Client: What stands out at this site?

Consultant: A tryptophan in the Cys-Pro-Trp-Cys motif of the target, a thioredoxin-like fold domain-containing protein from Arcobacter arenosus. All structures and outcomes here are computed, not measured.

Client: The target sequence is: MGKIVFLIFMLSSFLISSEIKELKTFDDIKEDKKNFLMFSTDYCPWCAKQKRVLEEIDIIRDDLYMFYVNDSSDIFKKLLKKYSFSIKYFPTSYVIEKSDGELIILYEFQGYQKKENILKVLNDEDSF

The starting nanobody, numbered sequentially like the target, is: QVQLQESGGGLVQAGGSLRLSCAASGRTDGIDAMGWFRQAPGKEREFVTAINWSSGSTNYADSVKGRFTISRDNAKNTAYLQMNSLKPEDTAVYYCAGIEFREEPPPWMRYYWGQGTQVTVSS

Consultant: The binder's CDR3 makes backbone hydrogen bonds with target Phe90 and Tyr112, while its framework and Tyr111 rest against target Tyr43. The best design at any point is our template.

Client: F101I with Y111K, both in CDR3: keep or toss?

Consultant: Keep; predicted binding improves, so this becomes the template. Binder Tyr111 leaned on target Tyr43 and bonded to its backbone. Lysine instead hydrogen-bonds to target Thr41 and the Asp42 backbone, and forms a salt bridge with Asp42. Binder Ile101 grazes target Trp46, where phenylalanine had no steady contact. The pose shifts, and binder Arg45 also pairs with Asp42. Matching that acidic patch plausibly helps, though neither change is isolated.

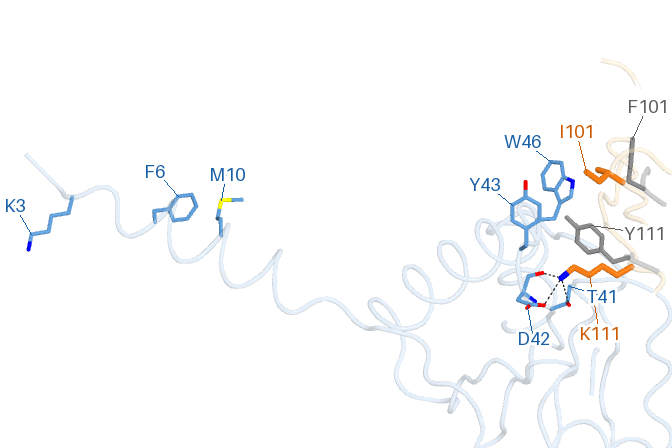
Y111K and F101I near target Thr41, Asp42, Tyr43 and Trp46, with old side chains gray, new ones orange and target residues blue. These views use one predicted model apiece and draw its polar contacts as dashes; the text counts only contacts that most of the models share.

Client: Your verdict on N59W, R102W and P107K: tighter, looser or the same?

Consultant: Looser, in the prediction. Binder Lys107 keeps proline's contacts with target Trp46 and Tyr112 but sits near target Lys49, which may repel it. Binder Trp102 gains a backbone bond to Trp46, while Trp59 in CDR2 loses a faint touch on target Tyr43. Binder Arg45 also loses its salt bridge.

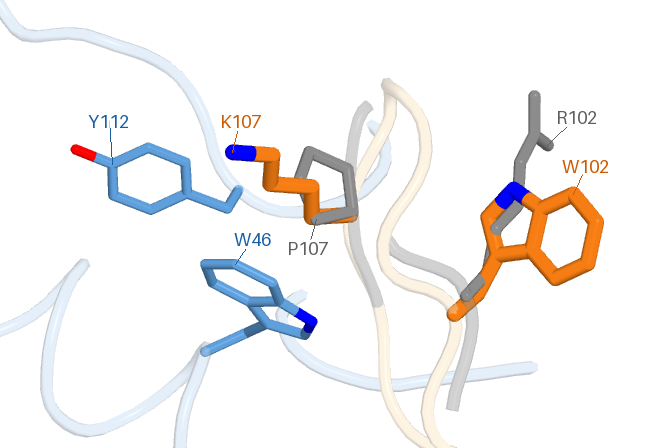
P107K and R102W beside target Trp46 and Tyr112.

Client: Gain, loss or no change from P106L with R110Y?

Consultant: A large predicted loss, with no reliable pose. Binder Pro106 lay against target Gln110 and Gly111, and binder Arg110 bonded to the backbone of target Lys88. Losing proline's rigidity or arginine's reach could be responsible.

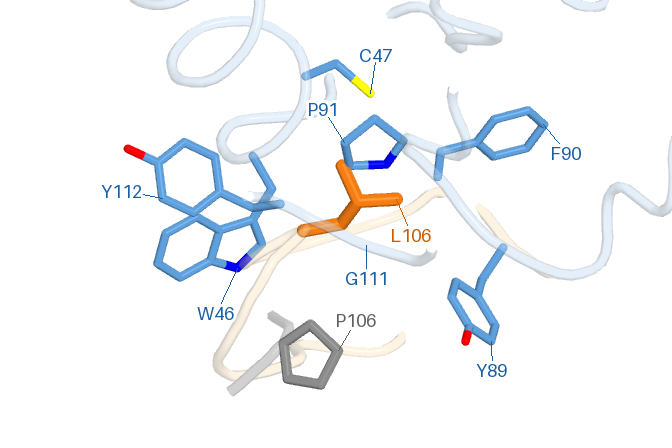
P106L laid onto the template's pose, near target Phe90, Gly111 and Tyr112.

Client: What's the likely effect of I101Y with R110E?

Consultant: Likely a large loss in binding. Binder Tyr101 reaches target Pro45, and Glu110 lies against target Tyr89, but glutamate cannot donate arginine's hydrogen bond to the Lys88 backbone. Binder Lys111 also loses its salt bridge, so weaker polar anchoring may be the cause.

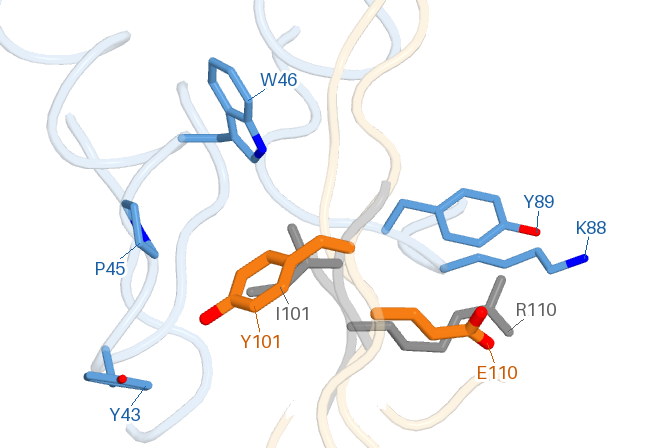
R110E and I101Y near target Pro45, Trp46, Lys88 and Tyr89.

Client: Do N59A, P107I and R110K hold the target more firmly than the template does?

Consultant: No, less firmly, as modelled. Binder Ile107 preserves proline's contacts, and Ala59 brushes target Tyr43 as asparagine did. Binder Lys110 only skims target Lys88 and Tyr89, without arginine's bond, and Lys111's salt bridge goes. Positive charge alone may not suffice at binder position 110.

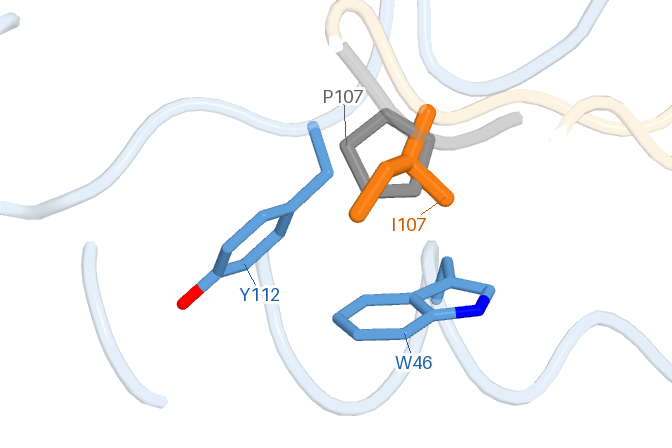
P107I beside target Trp46 and Tyr112.

Client: N52E with P107I: keep or toss?

Consultant: Keep; computed binding improves, and both enter the template. Binder position 52, in CDR2, has no steady contact before or after. Binder Ile107 retains target Trp46 and the backbone bond to Tyr112, but packs less on Tyr112, and binder Pro106 loosens its hold. These contacts don't explain the gain, though it suggests isoleucine was not the previous step's main problem.

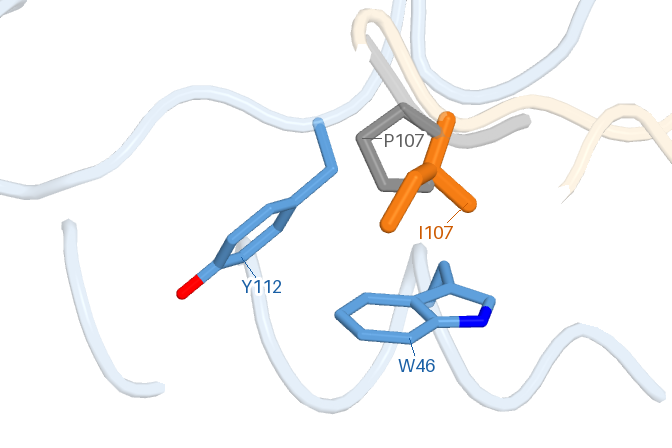
P107I with target Trp46 and Tyr112.

Client: And W53L, E104D and I107Q: tighter, looser or the same?

Consultant: Predicted tighter, so all three join the template. Binder Gln107 restores packing on target Tyr112 while keeping its backbone bond and the Trp46 contact. Its slim, flexible side chain may fit well between those rings. Binder positions 53 and 104 make no steady contact either way, but could contribute indirectly.

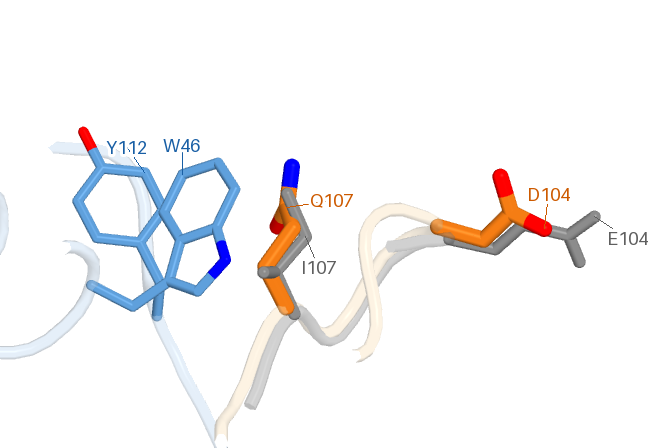
I107Q and E104D, with target Trp46 and Tyr112.

Client: Gain or loss from Q107Y with K111S?

Consultant: A large modelled loss. Binder Tyr107 keeps glutamine's contacts, but Ser111 loses lysine's hold on target Thr41 and Asp42. Serine is probably too short to reach them.

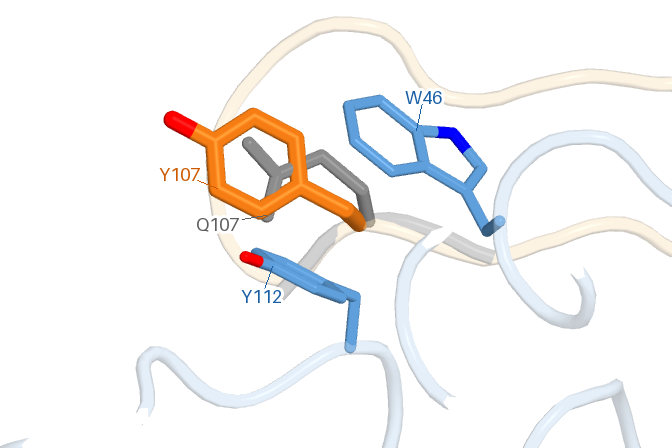
Q107Y beside target Trp46 and Tyr112.

Client: What should I expect from N59H, R102T and M109S?

Consultant: Likely much weaker binding. Binder His59 still meets target Tyr43, and Thr102 keeps the backbone bond that Arg102 now makes with target Trp46. Binder Ser109 preserves the backbone bond to target Phe90 but gives up methionine's packing on Thr41 and Cys44. That vacated space is a plausible cause, alongside binder Gln107's reduced packing on Tyr112.

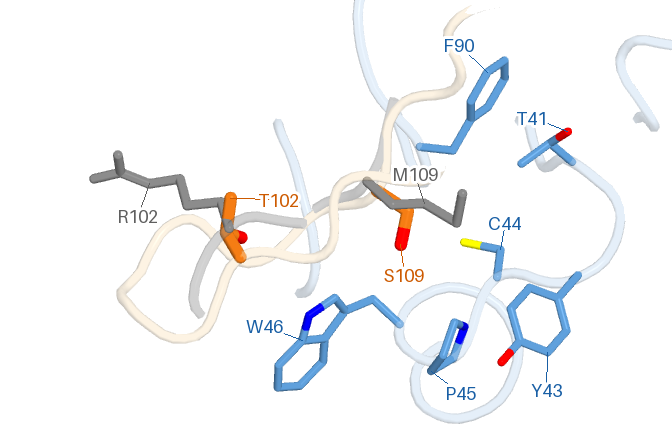
M109S and R102T near target Thr41, Cys44, Trp46 and Phe90.

Client: I'm curious whether N59Y with P106T gives a firmer hold.

Consultant: No, a far weaker one is predicted. Binder Tyr59 rests on target Tyr43, as Asn59 does in the template. Binder Thr106 grazes target Gln110 and Gly111 like proline, losing only a faint touch on Tyr112. So small a difference explains little; perhaps proline matters by shaping the loop.

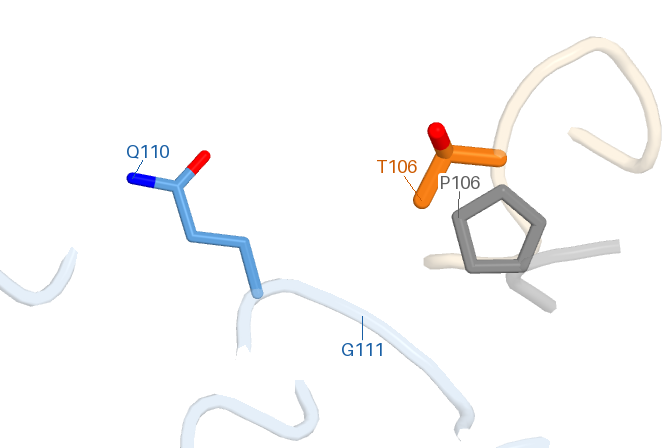
P106T near target Gln110 and Gly111, with the old binder laid onto the new pose.

Client: Keep or toss N59L, P106F and R110K?

Consultant: Toss; predicted binding falls sharply, and no dependable pose emerges. In the template, binder Asn59 meets target Tyr43, Pro106 skims Gly111 and its neighbors, and Arg110 lies on Tyr89. Replacing Pro106 again accompanies a large loss, though never alone.

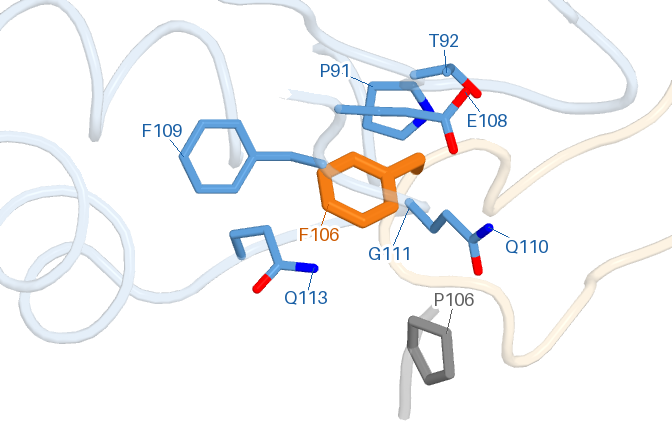
P106F laid onto the template's pose, near target Phe109, Gln110 and Gly111.

Client: Your verdict on I99L with K111R?

Consultant: Much looser, by prediction. Binder Leu99, in CDR3, contacts target Tyr43 as isoleucine did. Binder Arg111 keeps the hydrogen bonds to target Thr41 and Asp42 but no longer nestles against Thr41. Its broad tip may fit less well, yet the contacts hardly account for such a drop.

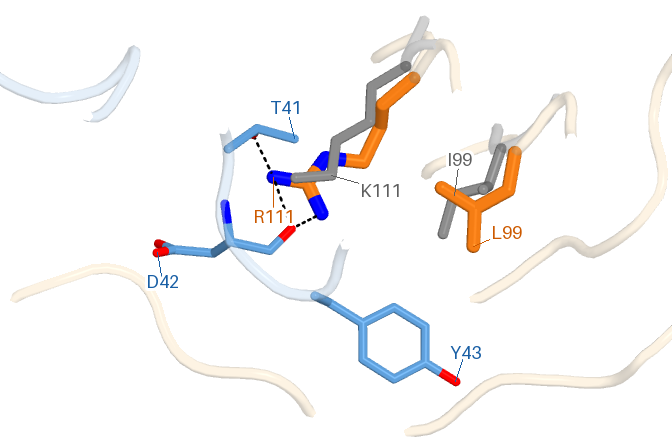
K111R and I99L near target Thr41, Asp42 and Tyr43.

Client: Gain, loss or no change from R102V with K111L?

Consultant: A large computed loss. Binder Val102 retains the backbone bond to target Trp46. Binder Leu111 sits against target Thr41 and Phe90, but its hydrocarbon side chain cannot make lysine's hydrogen bonds. New contacts elsewhere, including binder Phe47 on target Asp42, apparently don't compensate.

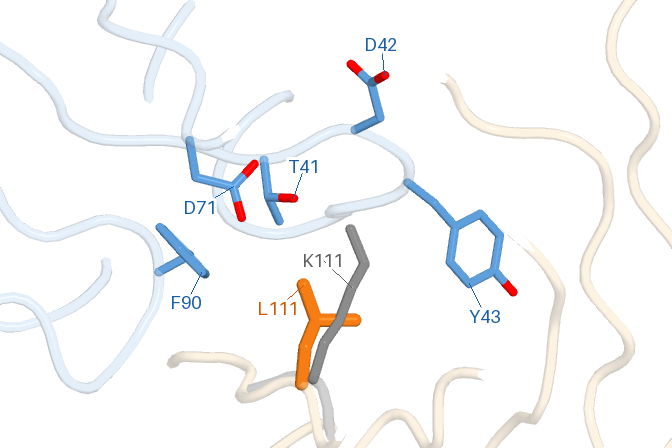
K111L near target Thr41, Asp42 and Phe90.

Client: What's the likely effect of Q107P with K111Y?

Consultant: Likely a severe loss, with no trustworthy pose. The changes remove binder Gln107, which meets target Trp46 and Tyr112, and binder Lys111, which bonds to Thr41 and Asp42. Both replacements were in the starting design, so their effect seems to depend on the other changes made since.

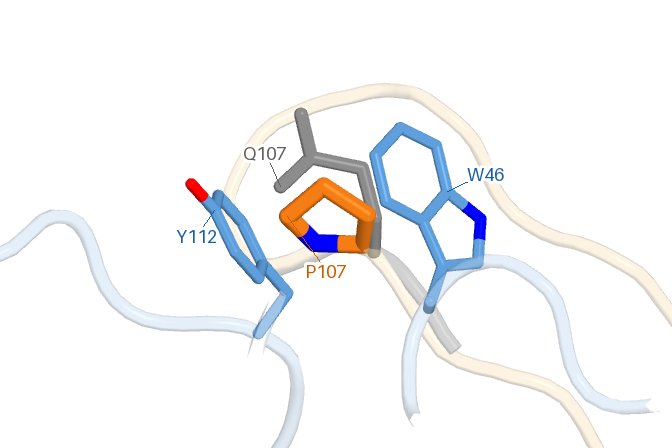
Q107P with target Trp46 and Tyr112.

Client: Do R102H and K111S bind more firmly than the template?

Consultant: No, less firmly, in the prediction. Binder His102 only brushes target Trp46, losing the backbone bond, and Ser111 just reaches target Thr41 without lysine's hydrogen bonds. Either loss could contribute.

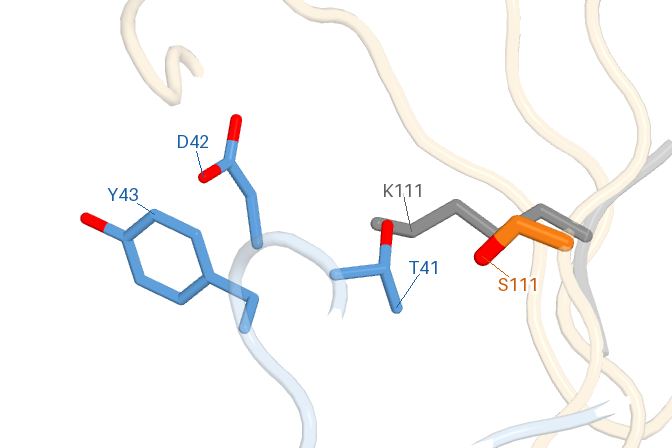
K111S near target Thr41, Asp42 and Tyr43.

Client: Which design comes out best?

Consultant: The template carrying N52E, W53L, F101I, E104D, P107Q and Y111K. It has a confidently modelled interface and is predicted to bind far better than the start.

Its sequence is: QVQLQESGGGLVQAGGSLRLSCAASGRTDGIDAMGWFRQAPGKEREFVTAIELSSGSTNYADSVKGRFTISRDNAKNTAYLQMNSLKPEDTAVYYCAGIEIREDPPQWMRKYWGQGTQVTVSS

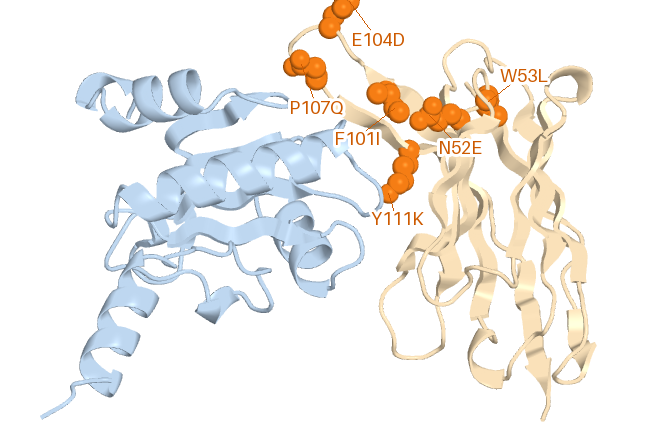
The final complex, with the target pale blue, the binder pale orange and side chains that differ from the start as orange spheres.

Client: So what does this target want from a binder?

Consultant: The predictions favor a CDR3 whose backbone bonds to target Trp46, Tyr112 and Phe90 through binder positions 102, 107 and 109. They favor lysine at binder 111 for target Thr41 and Asp42, methionine's long hydrophobic chain at 109 against Thr41 and Cys44, and glutamine at 107 against Trp46 and Tyr112. Binder Trp108 and Arg110 cover target Tyr89, while binder Phe37, Phe47, Ala50, Asn59 and Ile99 surround target Tyr43. Binder Arg45 pairs with target Asp71.

They disfavor replacing binder Pro106, Arg110 or Lys111, even with similar residues, shrinking Met109, or placing positive charge at 107 near target Lys49. Since the changes always come in groups, each of these preferences is an inference.